# Substitutions in a minibinder against a RepL domain protein

The target was the plasmid replication protein RepL domain-containing protein from Candidatus Verstraetearchaeota.

Target sequence: MVISMPRRIVNTARRSGKMFFNAQSISSNMAIKEIMEVVFTNAESYKEIATVLLDWMRMKSDQEGRGQTRWVTTSELSQYVNERLTVRRRSAAYAVLKNYLIPLGIIEYRLSESKYVISREFPGALKRLAEAYLKWTS

Starting binder sequence: NPKIAMYEGQLATLEGILDVVGEAMAELLIDIENLKNDPDSQSPKIQGMIASDERQLDALEAIGKGIDAIRAKIYQKIKEEQ

Here is the predicted structure of the unmutated complex.
């Protein structure tokens, strides 16, 4: 069997998921599942697996006593994915991690430390976007 | 117990192979998503590419399931040694 490579370059800016939400539906009390529903407008299976993965990472990090900065090793992620998920869900987990959670700054991959870190870059980017809009309105 | 250590080494190797399979499947999922979002996504050419990628996903899934079955047997052997 031959592993297929991507066959063409597509405009990823146009192909990226679009966050869409009613502003009045956004609450500081939203659970991670609801946050993922905002993040993943067009990818229902990715919403679910992103929620599962993030909840597990938080729980695993807390169980290991790793402090306020939460992280898991690549080996721990591999073990979880291969022990807890069906084969199709493993691929979705890797896809959502690589193509969405890391670029959005929800997860940071630290190659030299072989770990994934739950990152504050995502809320930082949103804060900067909000500040830019406010400057425009002032 | 040296038998348990051997079985755990076998599991670690199989899990490494499963990581490779899972990542290859992830690349196919990403390619399919891009093809489905293409402006010409309904063309016979792009639908054919999607179908080809889905067949490759099915083949990799079958491999992953086979490896899972082997891992299940190894887990049973570890249980029997305890």
């Amino acid at each position: 069997m031959v592993i297929s490579m991507p066959r063409r370059i597509v405009n990823t800016a146009r192909r990226s998921g679009k966050m869409f939400f009613n502003a009045q539906s956004i609450s500081s009390n939203m659970a991670i599942k609801e946050i993922m529903e905002v993040v993943f407008t067009n990818a229902e299976s990715y919403k679910e697996i992103a929620t599962v993965l993030l909840d597990w990472m938080r729980m695993k990090s807390d169980q290991e006593g790793r402090g306020q900065t939460r992280w898991v090793t690549t080996s721990e992620l591999s073990q979880y994915v291969n022990e807890r998920l069906t084969v199709r869900r493993r691929s979705a987990a890797y896809a959502v991690l690589k193509n969405y959670l890391i670029p959005l700054g929800i997860i940071e991959y630290r190659l030299s430390e072989s770990k994934y870190v739950i990152s504050r870059e995502f809320p930082g980017a949103l804060k900067r976007l909000a500040e830019a809009y406010l400057k425009w309105t002032s | 117990n040296p038998k348990i250590a051997m079985y755990e080494g076998q599991l670690a190797t199989l899990e490494g192979i499963l990581d490779v399979v899972g990542e290859a499947m992830a690349e196919l999922l990403i390619d399919i998503e891009n093809l489905k979002n293409d402006p010409d996504s309904q063309s016979p050419k792009i639908q054919g590419m999607i179908a080809s990628d889905e067949r490759q996903l099915d083949a990799l899934e079958a491999i992953g399931k086979g490896i899972d079955a082997i891992r299940a047997k190894i887990y049973q052997k570890i249980k029997e040694e305890q």

All structures and binding outcomes described here were predicted by a model, and none was measured.

## The target's arginines and the patch around its Asn82

The first mutant combined p.Asp58Glu and p.Ala62Pro in the binder's second helix and was strongly disfavored by the calculation against the starting design, the initial reference. Asp58 had formed a salt bridge with target Arg88, whereas Ala62 had no stable partner. The mutant could not be placed reliably. Glutamate keeps the charge while proline disrupts helical hydrogen bonding, so proline was the likelier cause, though neither was tested alone.

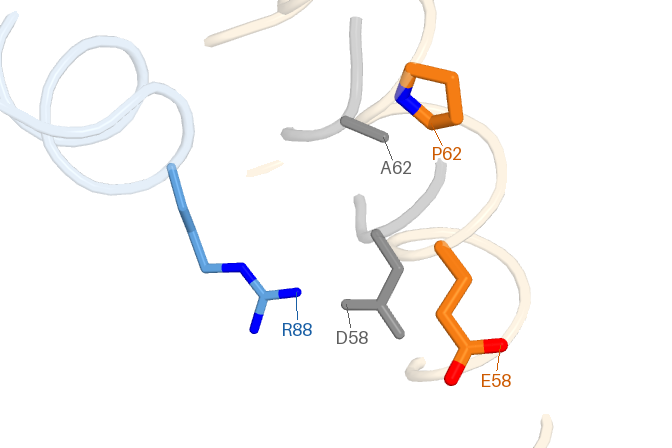
The substitutions p.Asp58Glu and p.Ala62Pro near target Arg88, with old side chains gray, new ones orange and target residues blue. Here and below, any dashes link polar atoms that lie close in one sampled model; the text follows the consensus of the predictions, so the two can differ.

Pairing p.Leu28Thr in the first helix with p.Met49Asp in the second was inferior by the score. Leu28 had no lasting target contact, but Met49 had rested against target Arg7. Although aspartate might seem a natural partner for arginine, no dependable arrangement emerged. Lost nonpolar contact or less stable helices could have been responsible.

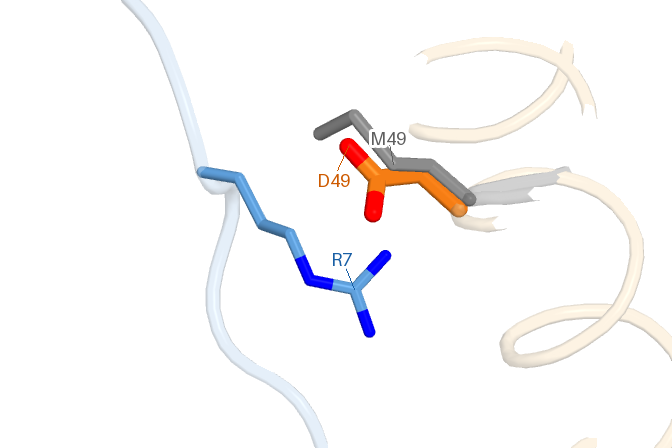
The substitution p.Met49Asp beside target Arg7, with the mutant laid onto the earlier design's pose.

In the first helix, p.Glu15Asn was strongly favored by the calculation and became the reference. Glu15 had sat near target Glu83, putting negative charges together. Neutral Asn15 only grazed target Asn82, so the benefit probably came from relieving repulsion. Consistent with that, binder Arg71 gained a salt bridge to target Glu83. Binder Ala26 also settled against target Ser91.

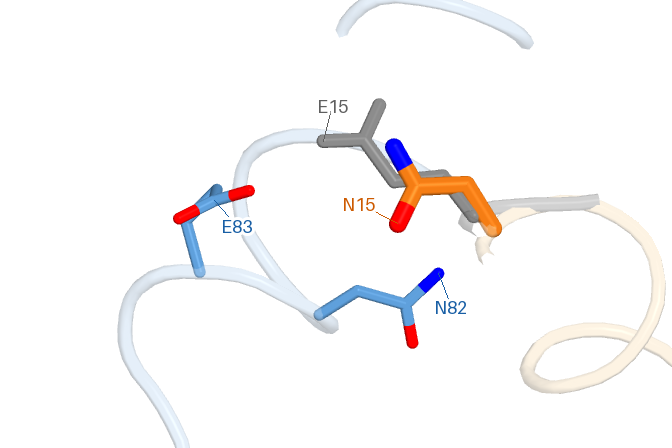
The substitution p.Glu15Asn with target Asn82 and Glu83.

Introducing p.Asp19Tyr and p.Gln56Tyr, one in each helix, gave a mutant far inferior by the score. Asp19 had hydrogen-bonded to target Ser78, Asn82 and Tyr94, while Gln56 had merely brushed target Arg7. The new complex was too uncertain to read. A bulky ring would struggle to replace a small carboxylate in that polar network, which suggested position 19 as the cause without isolating it.

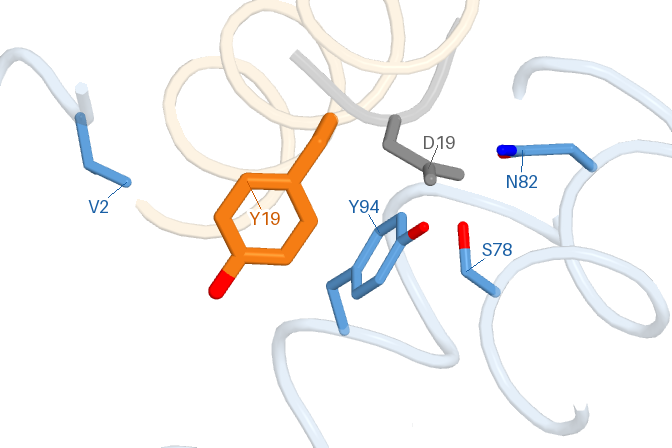
The substitution p.Asp19Tyr among target Val2, Ser78, Asn82 and Tyr94.

The combination of p.Met25His in the first helix and p.Tyr75Arg in the second was heavily disfavored by the calculation. Met25 had lain against target Val87, Arg88 and Ser91, and Tyr75 had leaned on and hydrogen-bonded to target Glu83. The model found no trustworthy placement for the mutant. Histidine may have been a poor stand-in for flexible, nonpolar methionine, but losing the tyrosine could also have mattered.

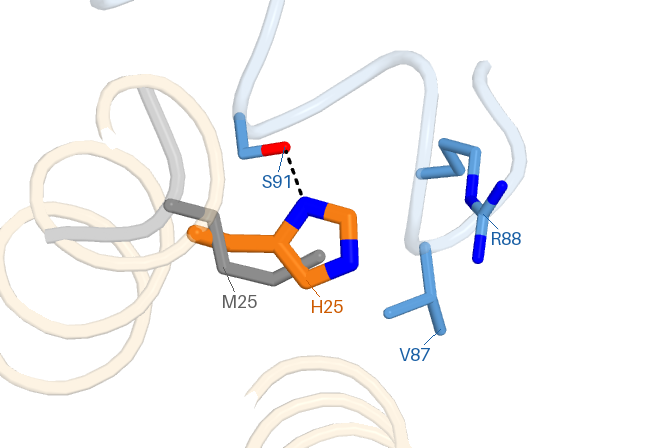
The substitution p.Met25His facing target Val87, Arg88 and Ser91.

## The first helix along target Tyr94 and Ala95

With p.Glu23His, the binder was superior by the score, and this mutant became the reference, retaining Asn15. Glu23 had rested on target Tyr94. His23 kept that contact and also met target Lys98, forming a hydrogen bond. Elsewhere, binder Glu33 gained contact with target Ser16, while binder Asp19 lost its bond to target Tyr94. A residue without negative charge may have been more comfortable beside the aromatic ring.

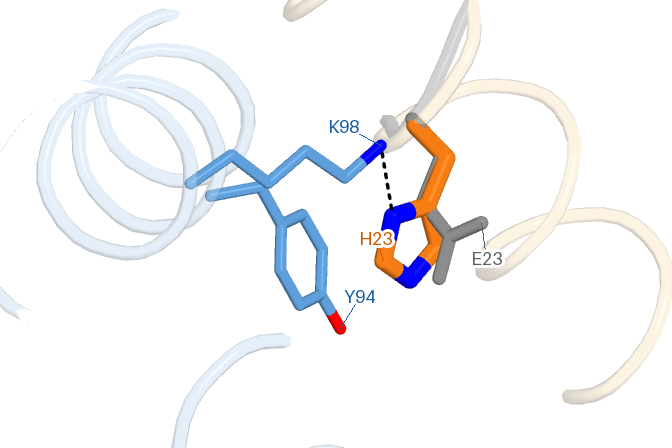
The substitution p.Glu23His with target Tyr94 and Lys98.

One position earlier, p.Gly22Glu was strongly disfavored by the calculation. Gly22 had lightly touched target Ser91 and Tyr94. Glutamate reached target Arg90 and made a salt bridge, but the whole binder shifted. Binder Met25 and Leu29 gained contacts with target Arg88 and Ala92, respectively, while binder Leu18 left target Asn82 and binder Asp19 lost its bonds to target Ser78 and Asn82. Making room for a long side chain apparently cost more than the charge pair returned.

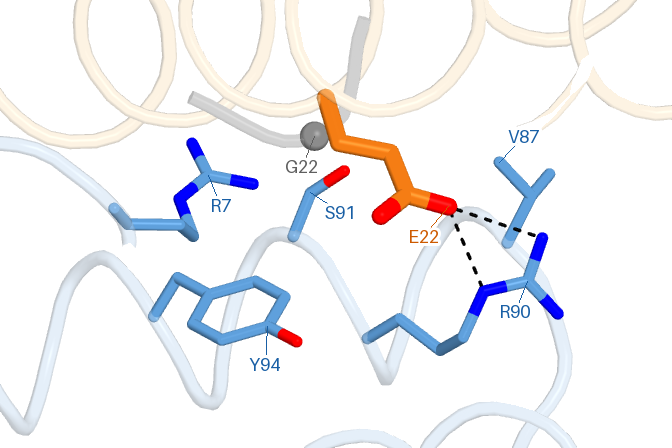
The substitution p.Gly22Glu near target Arg90, Ser91 and Tyr94, with the old binder laid onto the new pose.

Farther along the helix, p.Leu29Phe with p.Glu33Gly proved far inferior by the score. Leu29 had fitted against the small target residues Ser91 and Ala95, whereas phenylalanine met target Tyr46 instead. Glycine gave up the hydrogen bonds from Glu33 to target Ser16 and Tyr100, and binder Asn37 also lost its packing against that serine. Extra bulk, missing polar contacts and glycine's flexibility were all plausible causes.

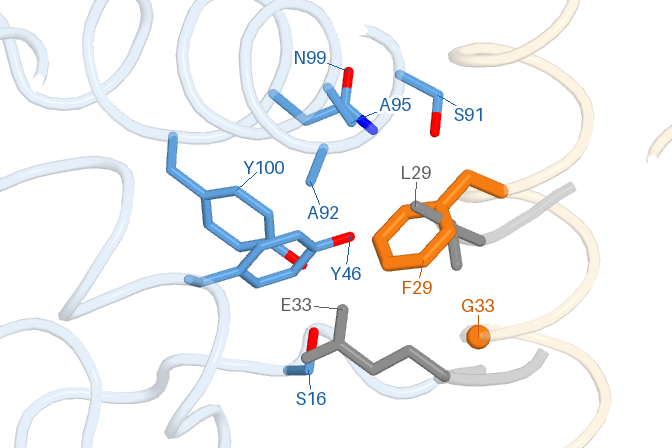
The substitutions p.Leu29Phe and p.Glu33Gly with target Ser16, Tyr46, Ser91, Ala95 and Tyr100.

## Around target Asn82, Arg88 and Arg7

Back at binder position 15, p.Asn15Thr was about level with the reference by the score and was not kept. Threonine sat more fully against target Asn82 than asparagine had. Binder Asp19 regained its bond to target Tyr94, and binder Met25 contacted target Arg88. That these additions made little difference supported the idea that this position mainly needed to be free of negative charge.

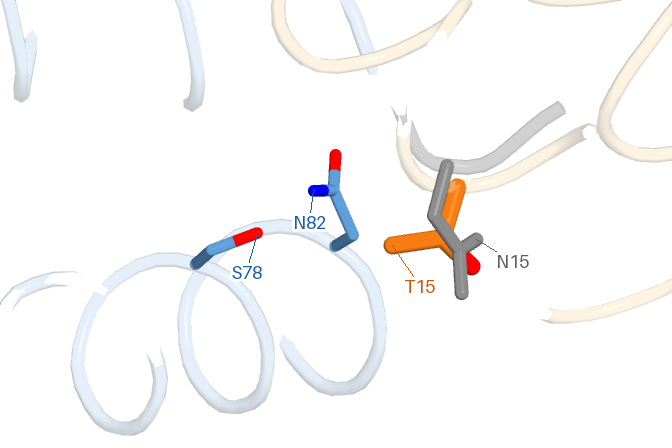
The substitution p.Asn15Thr beside target Ser78 and Asn82.

In the second helix, p.Arg71Tyr was disfavored by the calculation. Arg71 had bonded to the backbone of target Asn82 and paired with target Glu83, despite lying near the positive target Arg90. Tyrosine offered only a hydrogen bond to Glu83, while binder Tyr75 lost its own. Distant contacts changed too: binder Leu29 traded target Ala95 for Ala92, and binder Leu35 and Met49 met target Arg8. The arginine's interactions seemed to outweigh the nearby repulsion.

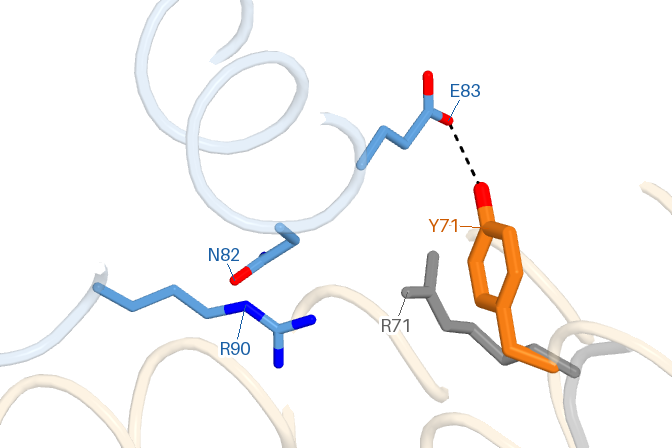
The substitution p.Arg71Tyr with target Asn82, Glu83 and Arg90.

A mutant carrying p.Gly22Ser in the first helix and p.Leu57Tyr in the second was favored by the calculation, and both substitutions entered the reference. Ser22 nestled against target Tyr94, which glycine had scarcely reached. Leu57 had only skimmed target Arg88, but Tyr57 lay against it and hydrogen-bonded to target Ser91. Serine was presumably small enough to fit where glutamate had not, and aromatic rings often pair well with arginine. Either substitution, or both, could have supplied the gain.

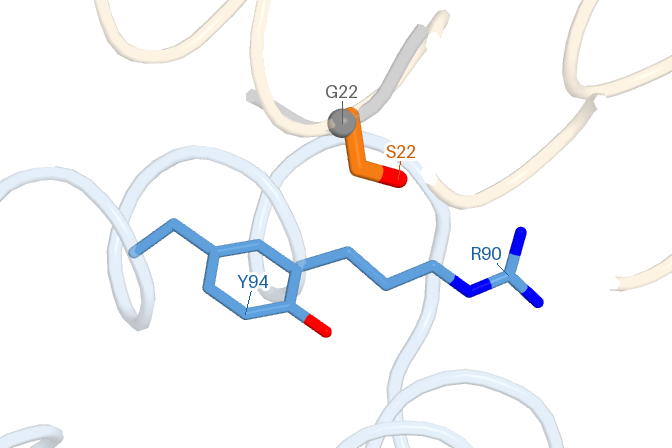
The substitution p.Gly22Ser with target Arg90 and Tyr94.

Next in the second helix, p.Gln56Phe was neither favored nor disfavored by the calculation, so Gln56 stayed. Glutamine had made marginal contact with target Arg7, and phenylalanine found no steady partner, suggesting a peripheral position. Binder Asn37 also lost its contacts with target Ser16 at no evident cost.

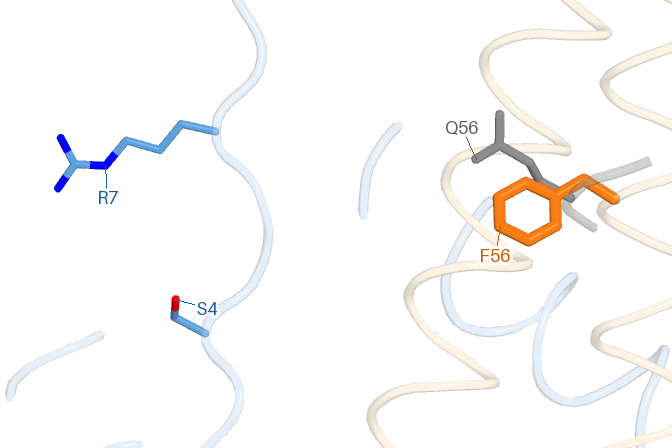
The substitution p.Gln56Phe near target Ser4 and Arg7.

## The first helix beside target Lys98 and Tyr100

The substitution p.His23Lys was roughly equivalent by the score, and histidine was retained. In this reference His23 contacted only target Tyr94, as did lysine, although binder Ile30 slipped away from target Lys98 in the mutant. Since such different side chains served equally, the earlier gain probably owed more to removing glutamate than to histidine's ring or hydrogen bond.

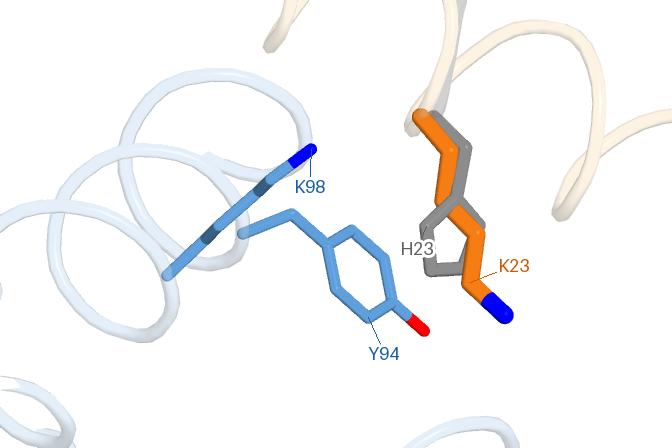
The substitution p.His23Lys beside target Tyr94 and Lys98.

For p.Asp31Val, the calculation showed no real preference, leaving the reference unchanged. Asp31 had hovered at the edge of target Arg7 and Arg8, and valine made no persistent contact. Binder Glu33 gained a bond to the backbone of target Ser16 as binder Asn37 lost its bond to that serine. Merely lying near arginines did not appear to make an acid important.

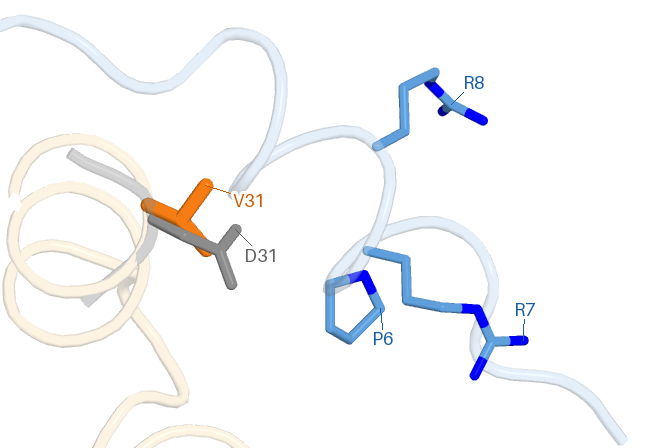
The substitution p.Asp31Val near target Pro6, Arg7 and Arg8.

Shortening a side chain with p.Glu27Asp was neutral by the score and was not carried forward. Both acids formed a salt bridge with target Lys98, whose flexibility probably absorbed the difference in reach.

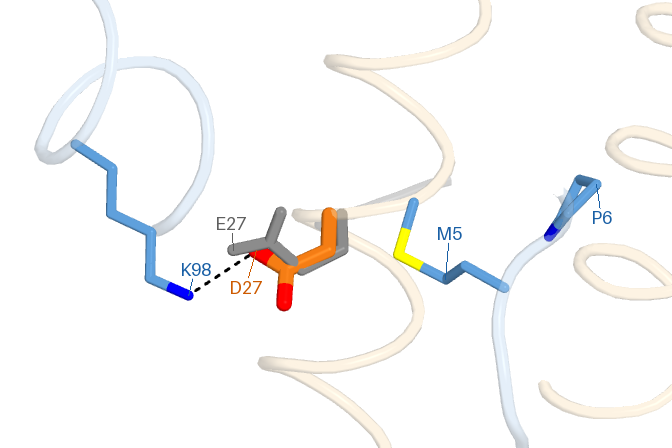
The substitution p.Glu27Asp with target Met5, Pro6 and Lys98.

At the same position, p.Glu27Tyr came out about even in the calculation, and glutamate remained. Tyrosine exchanged the salt bridge for packing against target Ile3 and Lys98, while binder Asn37 lost its bond to target Ser16. Either the packing compensated, or the bridge had contributed little.

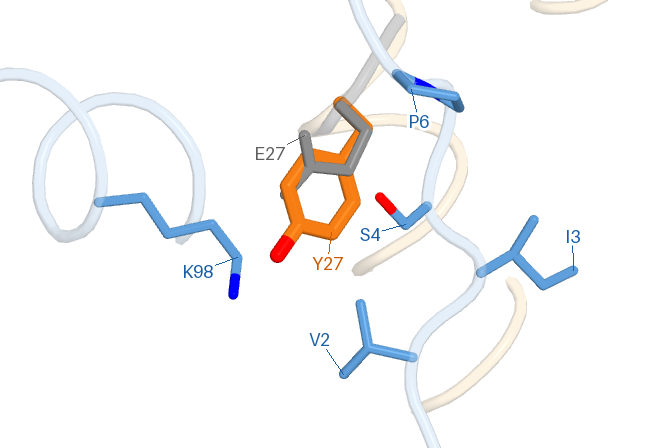
The substitution p.Glu27Tyr with target Ile3, Pro6 and Lys98.

The amide version, p.Glu27Gln, was comparable to the reference by the score and did not replace it. A hydrogen bond to target Lys98 took the place of the salt bridge. Taken together, the mutants at position 27 suggested that its charge was dispensable.

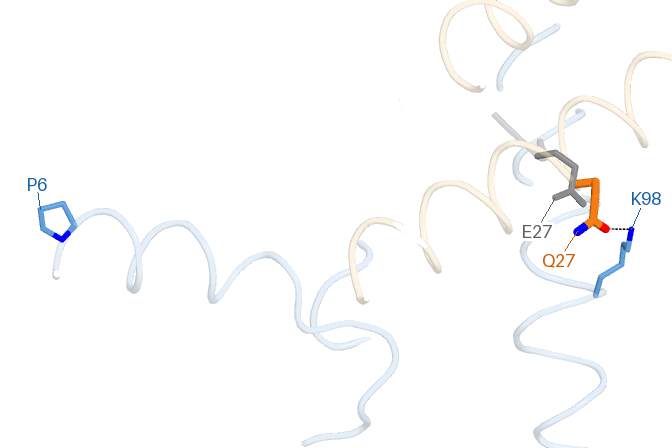
The substitution p.Glu27Gln beside target Pro6 and Lys98.

Combining p.Leu29Lys with p.Glu33Asp was disfavored by the calculation. Lysine contacted target Tyr46 and Ala92 in place of Ser91 and Ala95. Glu33 had bonded to target Ser16, Asn99 and Tyr100, but the shorter aspartate bonded only to target Tyr46. Binder Ile30 and Asn37 also lost touch with target Lys98 and Ser16, respectively. A charge on a largely nonpolar patch or an acid with too little reach could explain the result, but positions 29 and 33 were never changed separately.

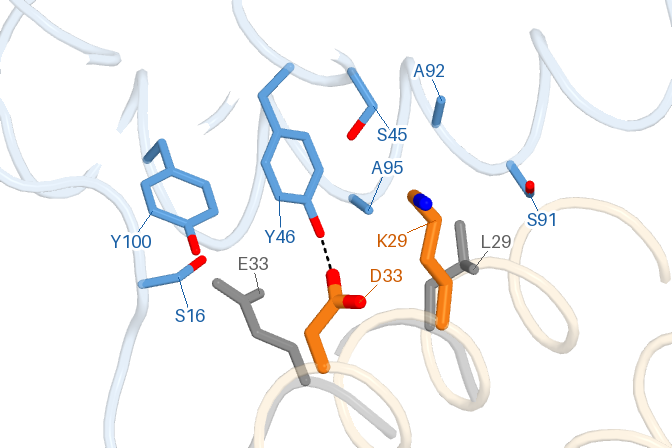
The substitutions p.Leu29Lys and p.Glu33Asp with target Ser16, Tyr46, Ser91, Ala92, Ala95 and Tyr100.

## The interface as a whole

The best design carried p.Glu15Asn, p.Gly22Ser, p.Glu23His and p.Leu57Tyr. It was far superior to the starting design by the score, and its interface was predicted with confidence.

Final binder sequence: NPKIAMYEGQLATLNGILDVVSHAMAELLIDIENLKNDPDSQSPKIQGMIASDERQYDALEAIGKGIDAIRAKIYQKIKEEQ

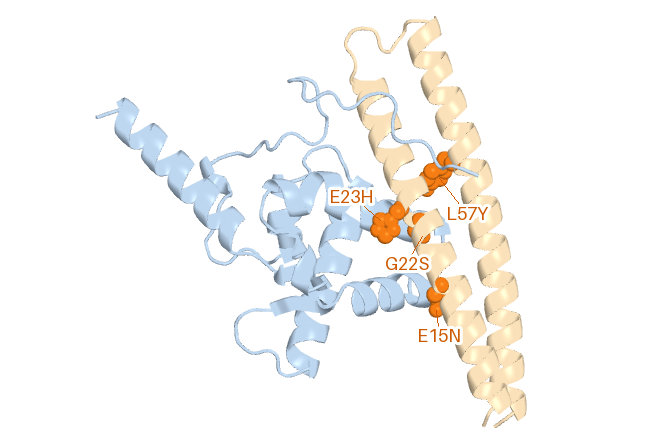
The final complex, with the target pale blue, the binder pale orange and the side chains that differ from the start as orange spheres.

On the binder's first helix, the predictions favored a nonpolar strip of Met25, Ala26, Leu29 and Ile30 along target Val87, Ser91, Tyr94 and Ala95. Hydrogen-bonding acids flanked it, with binder Asp19 facing target Ser78 and Asn82, and binder Glu33 facing target Ser16, Asn99 and Tyr100. The preferred binders had a neutral polar residue at position 15, a small one at 22, and histidine or lysine at 23.

On the second helix, the favored design matched the target's charges. Binder Asp53 met target Arg7, binder Asp58 and Glu61 met target Arg88, binder Asp68 met target Arg90, and binder Arg71 met target Glu83. Binder Tyr57, favored together with Ser22, added an aromatic contact with target Arg88. Across both helices, positions 27, 31 and 56 tolerated the replacements tried.

The predictions argued against glutamate at binder positions 15, 22 and 23, and against tyrosine at 71. Less directly, through paired substitutions, they discouraged proline within a helix and changes to binder Asp19, Met25, Leu29, Glu33 or Met49. Overall, they favored relieving repulsion near target Glu83 and adding contacts only where the existing fit was preserved.